Biochemist: The target is rare lipoprotein A from Pseudomonadota, possibly one domain of it: MGLPVSGLASTYSDFFINKMTASGDIYTHAGFTAALLPRERWREVPLGTKLKLTYQGRSVIVKVNDRGAGDGSMARVLDLSRAAYASLTGIPLSAITDKTAGIINLQSIVIVPPNSALGPVSK

The starting antibody Fv is: VH: QVQLVQSGAEVKKPGASVKVSCKASGYTFTDYQMNWMRQAPGQGLEWMGWIIIYEDYYKYADKFQGRVTFTLDTSISTAYMELSRLRSDDTAVYYCAREDNDLGALDYWGQGTLVTVSS VL: DVVMTQSPLSLPVTLGQPASISCRSSQSLLTNDGSMLLHWYLQKPGQSPQLLIYKASNRFSGVPDRFSGSGSGTDFTLKISRVEAEDVGVYYCMQTFPNLYTFGQGTKLEIK

Modelled complex:
């Protein structure tokens, strides 16, 4: 059974464009991907795991292809690709910048089957 | 002119901590990333980690995970590197260097800070 | 971790002659836009390192045109067409492709 979690998420900065992720993928803002920060409340989740994320009535399916970095001062659990962040917030991808991107509090984080299609979830 | 000025040399005993400062001038501090390196006497350069200043988001080299902490004071355009539980093989010159996202490279370096750890 | 291997580690050169330094990475540094995230630095005696070449082949501002860089994914070369006395120091390659950066061991260039 997956561990349904809520938690804080940020999005990747322009710094990461064309850099390699922990899984060996090359990061693009257009992909539907995430980095997972390890926390005591989570079992270690393998790279390649797909998650369904929900925020304010919108859902997106992402592939975990990276490991989180950063401070431990916030209960941050995920770093989202720009496209995943855009899908959840409803902000157009082209309108999001490093300076305007904010932290969001995900209402739901659920592990989904490996054959789940990446991207926005239709209602 | 882009300039990175580091704090002065330090002498520490094993088990202590050291905090090296790196003050930036001549550019917008929060628009760039900062990296920390060290160089033991007679040895090559060793990368310690980076920080994305605007995001306050960082990555440490595995060797230093658990002993190194990067902090910032953006009001005075200053980055800090703290290394704890020092041992004699931490004796080195420590460098900060700015990373330009477009170049993908460390374009300007501080003058270095010698940290000597002796029993 | 990506391992960066330089050769030679010591390079004595006659003034005015060419010099060549190799750097090999344990994995490809080629990214989606065709660039290679491999950089070259010079550390002159008693100084901090300075950037010479970024993204394998681009000279940094103020670097003389006798310095050139080339590479193919895993194999990289820094060339100096005519060595001058001011070129003495230790040359490092560095990769910045994954989120863990690494340096080569360094190549000490000396005038013989």
């Amino acid at each position: 059974m997956g561990l349904p979690v809520s938690g804080l998420a940020s999005t990747y900065s322009d710094f990461f464009i064309n850099k390699m992720t922990a899984s060996g993928d090359i990061y693009t803002h257009a992909g539907f991907t995430a980095a997972l920060l390890p926390r005591e409340r989570w079992r270690e989740v393998p790279l390649g795991t797909k998650l369904k994320l929900t925020y304010q009535g919108r859902s997106v399916i992402v592939k975990v292809n990276d490991r989180g970095a950063g401070d431990g001062s916030m209960a941050r659990v995920l770093d989202l690709s720009r496209a995943a962040y855009a899908s959840l917030t409803g902000i157009p991808l082209s309108a999001i910048t490093d300076k305007t991107a904010g932290i969001i509090n995900l209402q739901s984080i659920v592990i989904v089957p490996p054959n789940s299609a990446l991207g926005p979830v239709s209602k | 002119q882009v300039q990175l000025v580091q704090s002065g040399a330090e002498v520490k005993k094993p088990g202590a901590s050291v905090k090296v400062s790196c003050k930036a001038s001549g550019y917008t501090f929060t628009d760039y990333q900062m990296n920390w390196m060290r160089q033991a006497p007679g040895q090559g350069l060793e990368w310690m980690g980076w920080i994305i200043i605007y995001e306050d988001y960082y990555k440490y080299a595995d060797k230093f995970q658990g002993r190194v902490t990067f902090t910032l004071d953006t009001s005075i355009s200053t980055a800090y590197m703290e290394l704890s539980r020092l041992r004699s093989d931490d004796t080195a010159v420590y460098y900060c260097a700015r990373e330009d996202n477009d170049l993908g490279a460390l374009d300007y370096w501080g003058q270095g800070t010698l940290v000597t750890v002796s029993s | 971790d990506v391992v960066m291997t330089q050769s030679p580690l010591s390079l004595p050169v006659t003034l005015g002659q060419p010099a060549s330094i190799s750097c090999r990475s344990s994995q490809s540094l080629l990214t989606n836009d065709g660039s290679m995230l491999l950089h070259w630095y010079l550390q002159k005696p008693g100084q901090s390192p300075q950037l010479l070449i970024y993204k394998a082949s681009n000279r940094f501002s103020g670097v003389p045109d006798r310095f050139s860089g080339s590479g193919s994914g895993t194999d990289f070369t820094l060339k100096i067409s005519r060595v001058e006395a001011e070129d003495v120091g230790v040359y490092y390659c560095m990769q910045t492709f994954p989120n863990l950066y690494t340096f080569g061991q360094g190549t000490k260039l000396e005038i013989k």

Where do they meet?

Structural biologist: I number each chain sequentially, marking heavy and light residues H: and L: and leaving target residues unprefixed. H:Trp50 and H:Ile52 cover Phe15 and Phe16, while the rest of CDR-H2 reaches the Ala69 to Asp71 loop, Asp98 and Lys99. H:Glu99 forms a salt bridge with Lys19, and the light chain meets Asn18 to Met20 and Ile26. All structures and binding outcomes here are computational estimates, not measurements.

Biochemist: What does the first step, H:Y54G/H:Y58W/L:L37V, do?

Structural biologist: It is predicted to weaken binding greatly. In the parent sequence, our running best, H:Tyr54 rests against Asp98 and Lys99, H:Tyr58 hydrogen-bonds to the backbone of Gly70 and Asp71, and L:Leu37 grazes Asn18. The variant has no reliable pose, and no single replacement can be blamed.

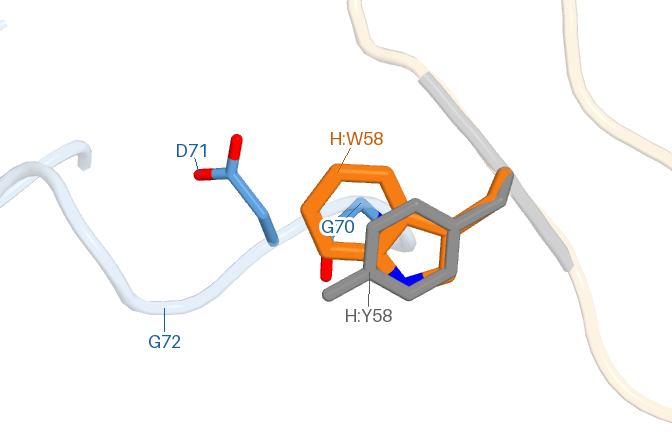
H:Y58W overlaid on the parent pose near target Gly70, Asp71 and Gly72, with the old side chain gray, the new one orange and target residues blue. Only one of the repeated predictions is pictured each time, with dashes for its possible hydrogen bonds; only those that persist from model to model count as bonds in the text.

Biochemist: And H:D56Y/H:N101F?

Structural biologist: Predicted binding is much weaker. H:Asp56 sits near the like-charged Asp71, and H:Asn101 lies against Phe15. The two new rings may be too bulky, but their placement is uncertain.

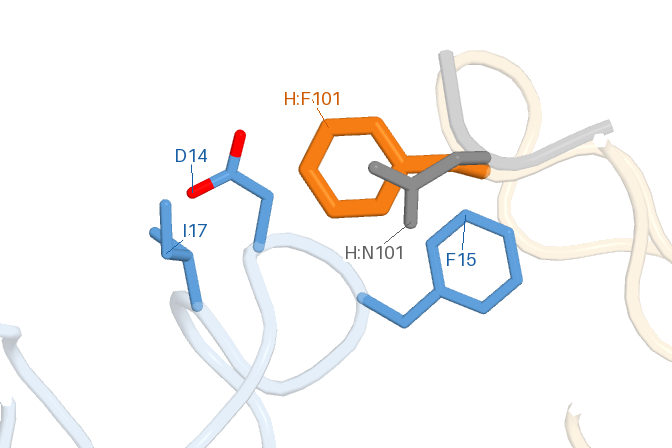
H:N101F with target Asp14, Phe15 and Ile17.

Biochemist: What about H:N101D alone?

Structural biologist: Predicted affinity is far lower, with no dependable pose. Aspartate is about the size of the asparagine touching Phe15, so charge is the likelier problem. A carboxylate is costly to bury against a ring, and nearby Asp14 may repel it.

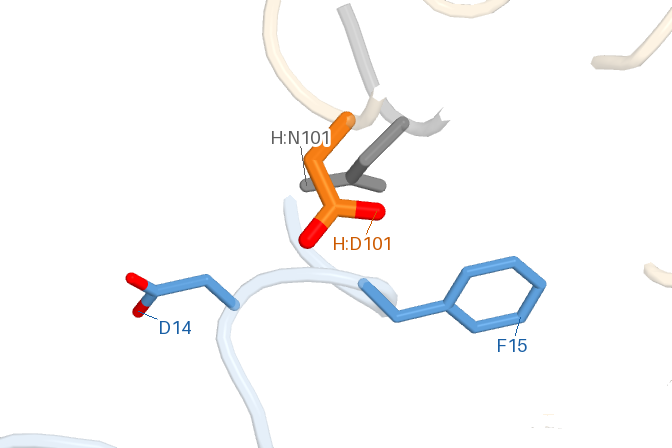
H:N101D with target Asp14 and Phe15.

Biochemist: How does H:Y58P fare?

Structural biologist: It is far inferior by the score. Proline removes the ring lying against Gly70 and Asp71, lacks a backbone NH and restricts the chain's shape. Any of these could disturb the fit, though the new contacts are unresolved.

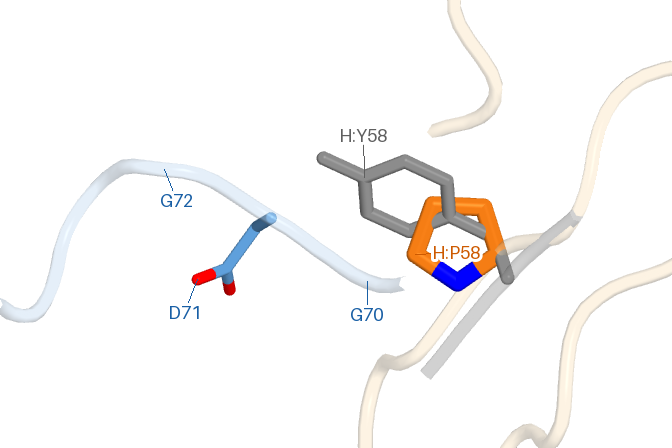
H:Y58P overlaid on the parent pose near target Gly70, Asp71 and Gly72.

Biochemist: And H:Y57F/H:Y58A?

Structural biologist: Predicted binding is weaker. H:Tyr57 touches Phe16 and hydrogen-bonds to Asp79 and the Ala69 backbone; phenylalanine, lacking the hydroxyl, only touches Ala69. H:Ala58 makes no lasting contact. The pose shifts, drawing CDR-L3 onto Asn18 and Lys19 while H:Trp50 loses Phe16. Either replacement could be responsible.

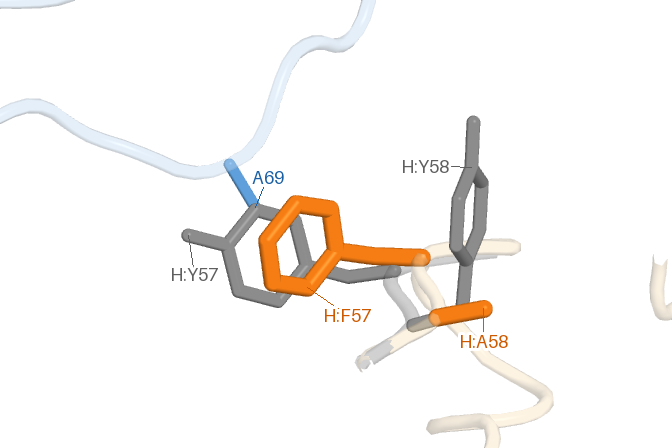
H:Y57F/H:Y58A near target Ala69, with the parent overlaid on the new pose.

Biochemist: What happens with H:E55K/H:Y57M/L:D33T?

Structural biologist: Predicted affinity is much lower, and no clear pose emerges. Lysine might relieve the repulsion between H:Glu55 and Asp98, but methionine cannot reproduce the hydrogen bonds of H:Tyr57. L:Asp33 only brushes Asn18. Losing the tyrosine is a plausible cause, though it is not isolated.

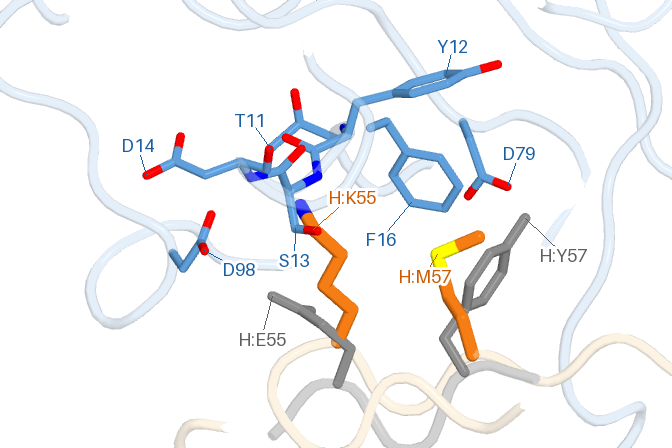
H:E55K/H:Y57M overlaid on the parent pose near target residues including Phe16, Asp79 and Asp98.

Biochemist: And H:D56E/L:D33N/L:F97W?

Structural biologist: This step is predicted to weaken binding sharply. Glutamate keeps the negative charge near Asp71, while asparagine removes one near Asn18. L:Phe97 fits against Lys19, Met20 and Ile26 and pairs its backbone with Met20. Tryptophan might crowd that patch, but there is no trustworthy pose to confirm it.

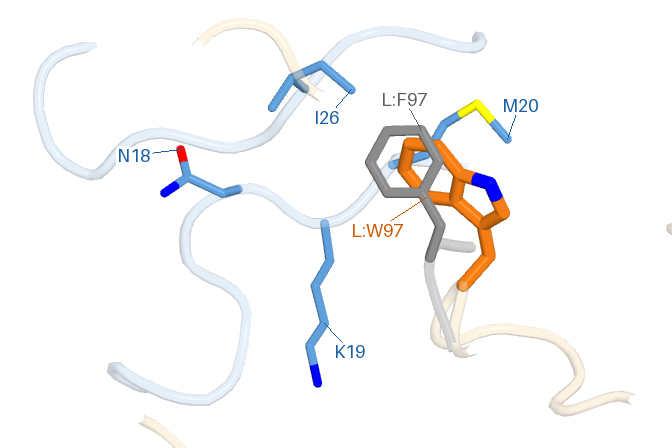
L:F97W with target Asn18, Lys19, Met20 and Ile26.

Biochemist: What does H:Y54N do?

Structural biologist: It is inferior by the score. The tyrosine spans Asp98 and Lys99 and hydrogen-bonds to the Lys99 backbone. Asparagine is probably too short to do the same, although its position is uncertain.

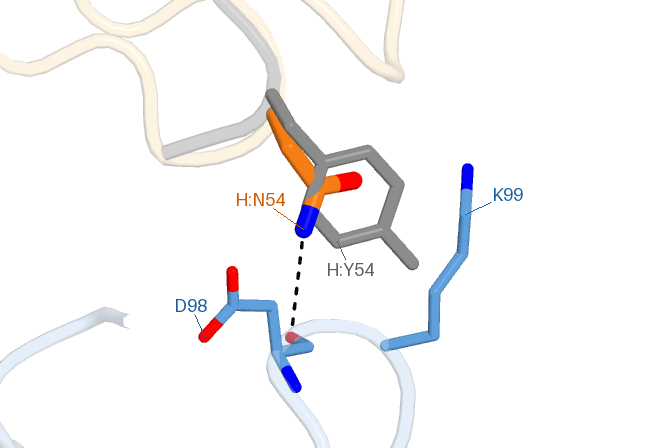
H:Y54N with target Asp98 and Lys99.

Biochemist: How about H:D56G/H:Y58F?

Structural biologist: Predicted binding is stronger, and this becomes the parent sequence. Glycine removes the acid beside Asp71 and only skims the loop. H:Phe58 lies along Gly70, Asp71 and now Gly72, with a backbone-to-backbone hydrogen bond to Gly70. H:Trp50 gains Ala69, and H:Tyr57 trades its Phe16 contact and Ala69 hydrogen bond for contacts with Asp71 and Arg76. Less repulsion may let the loops settle together, but the two replacements share the credit.

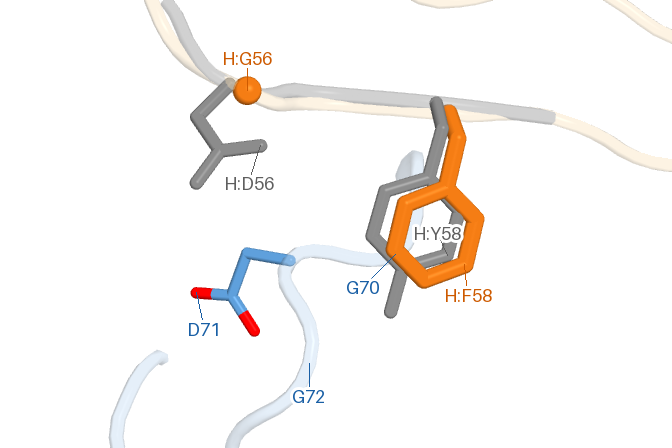
H:D56G/H:Y58F with target Gly70, Asp71 and Gly72.

Biochemist: And H:Y54D on that parent?

Structural biologist: Predicted affinity is far lower, with no reliable pose. Like asparagine, aspartate gives up the ring's reach to Lys99. It also brings negative charge toward Asp98, which may explain the larger penalty.

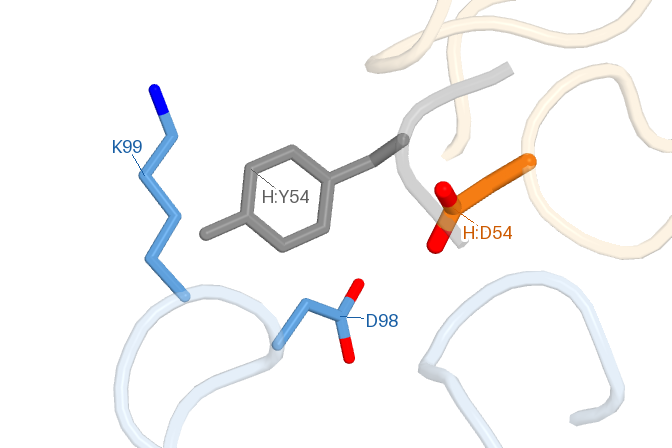
H:Y54D with target Asp98 and Lys99.

Biochemist: What about H:G104K?

Structural biologist: It is predicted to strengthen binding and is carried forward. This CDR-H3 glycine has no stable target contact, whereas lysine hydrogen-bonds to the backbone of Phe15 and Ile17 and touches Lys19. Its long, amine-tipped side chain suits exposed carbonyls. That apparently outweighs the hydrogen bonds lost from H:Tyr54 to Lys99 and from L:Thr31 to Asn18.

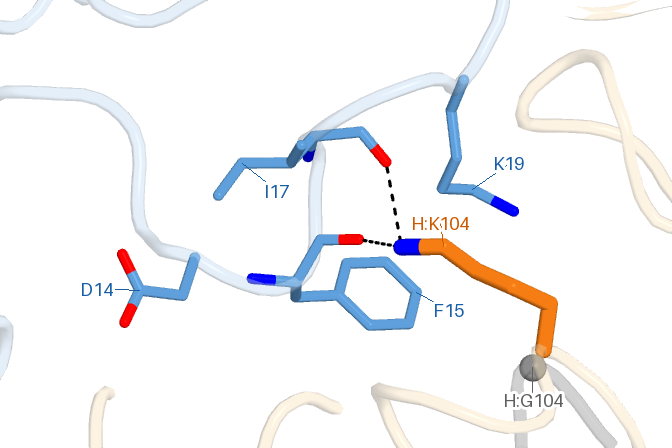
H:G104K with target Asp14, Phe15, Ile17 and Lys19.

Biochemist: How does H:Y54R/H:F58Y/L:N99S compare?

Structural biologist: It is superior by the score, so all three enter the parent sequence. H:Arg54 contacts both Asp98 and Lys99, where the tyrosine retains only Lys99. H:Tyr58 keeps the phenylalanine's contacts. L:Asn99 brushes Phe16, Lys19, Met20 and Asp66, serine just Met20, and L:Tyr101 no longer leans on Lys19. A positive charge beside Asp98 is a reasonable explanation, but arginine is never tested alone.

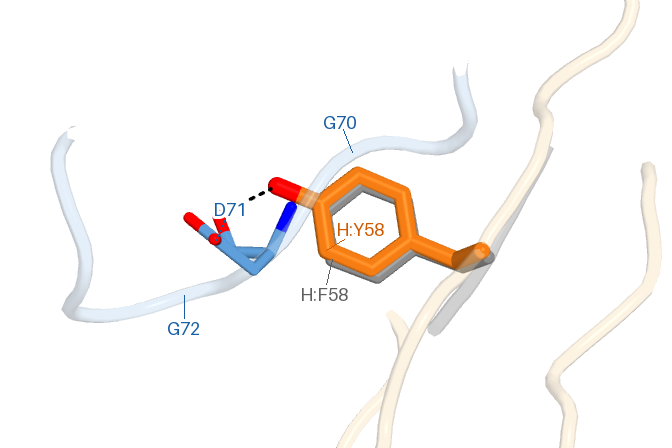
H:F58Y with target Gly70, Asp71 and Gly72.

Biochemist: And H:I52M/H:E99V?

Structural biologist: Predicted binding is much weaker, and the variant cannot be placed confidently. Both original residues touch Phe15. Valine cannot keep the salt bridge from H:Glu99 to Lys19, a likely cost, though methionine may also fit poorly against Phe15 and Phe16.

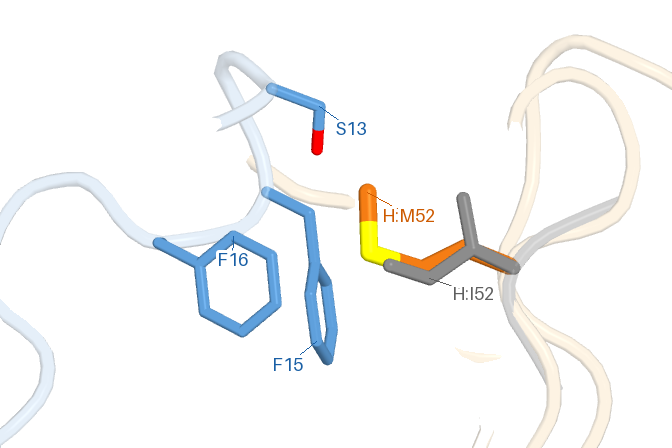
H:I52M overlaid on the parent pose near target Ser13, Phe15 and Phe16.

Biochemist: What about H:I52S/L:L37M?

Structural biologist: Predicted affinity is essentially unchanged, so the parent sequence stays. Serine still touches Phe15 and Phe16, and L:Met37 grazes Asn18 but no longer Lys19. The pose shifts: H:Trp50 swaps Ala69 for Lys19, and H:Arg54 leaves Asp98 and Lys99 to hydrogen-bond with the backbone of Thr11 and Ala101. Gains and losses seem to cancel.

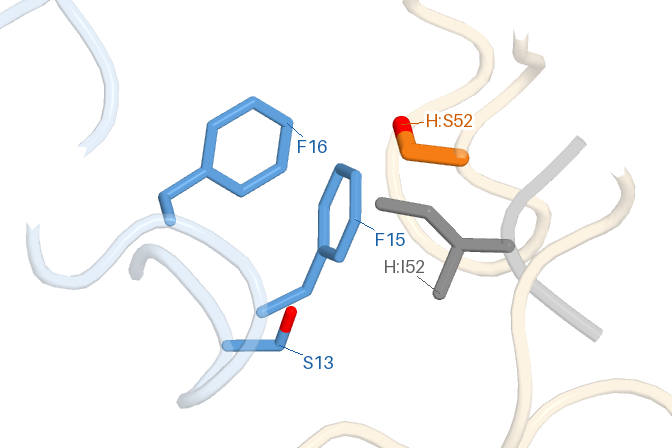
H:I52S with target Ser13, Phe15 and Phe16.

Biochemist: And L:T31S/L:D33F/L:P98N?

Structural biologist: That is far inferior by the score. In the parent sequence, L:Thr31 touches Asn18, L:Asp33 now hydrogen-bonds to it, and L:Pro98 rests on Met20. Phenylalanine cannot make that bond, and losing proline may loosen CDR-L3, but without a credible pose these remain inferences.

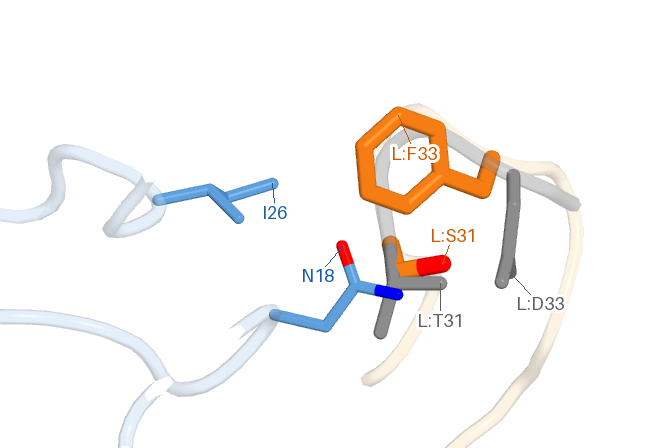
L:T31S/L:D33F overlaid on the parent pose near target Asn18 and Ile26.

Biochemist: Which variant ranks highest overall?

Structural biologist: The one carrying H:Y54R/H:D56G/H:G104K/L:N99S, with H:Tyr58 as in the start. Its interface is confidently modelled, and predicted binding is much stronger than the starting design's. Its sequence is: VH: QVQLVQSGAEVKKPGASVKVSCKASGYTFTDYQMNWMRQAPGQGLEWMGWIIIREGYYKYADKFQGRVTFTLDTSISTAYMELSRLRSDDTAVYYCAREDNDLKALDYWGQGTLVTVSS VL: DVVMTQSPLSLPVTLGQPASISCRSSQSLLTNDGSMLLHWYLQKPGQSPQLLIYKASNRFSGVPDRFSGSGSGTDFTLKISRVEAEDVGVYYCMQTFPSLYTFGQGTKLEIK

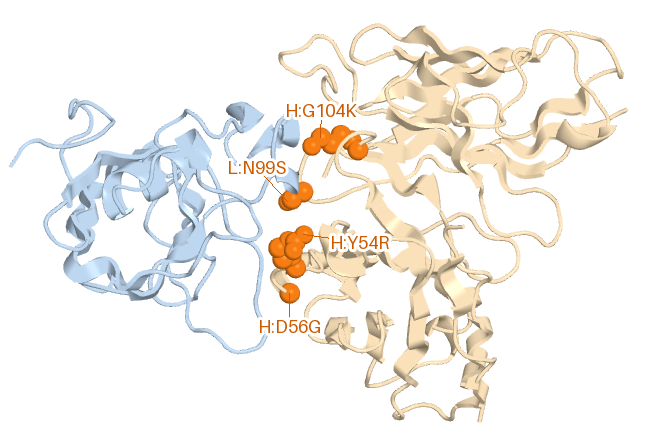
The final complex, with the target pale blue, the binder pale orange and side chains differing from the start as orange spheres.

Biochemist: So what does this target want from a binder?

Structural biologist: The predictions favor covering Phe15 and Phe16 with H:Trp50 and H:Ile52, though serine is tolerated at the latter in one combination. They favor H:Glu99 paired with Lys19, neutral H:Asn101 beside Phe15, and a long hydrogen-bond donor, H:Lys104, reaching the target backbone.

Along the Gly70 loop, they favor H:Tyr57, tyrosine or phenylalanine at H:58, and small, uncharged H:Gly56. Near Asp98, H:54 does best with a long side chain, arginine or tyrosine. The light chain supplies nonpolar L:Phe97 and L:Pro98 at Met20 and polar contacts at Asn18.

The clearest things to avoid, from single replacements, are aspartate at H:54 or H:101, asparagine at H:54 and proline at H:58. The other warnings come from combined replacements and are less certain.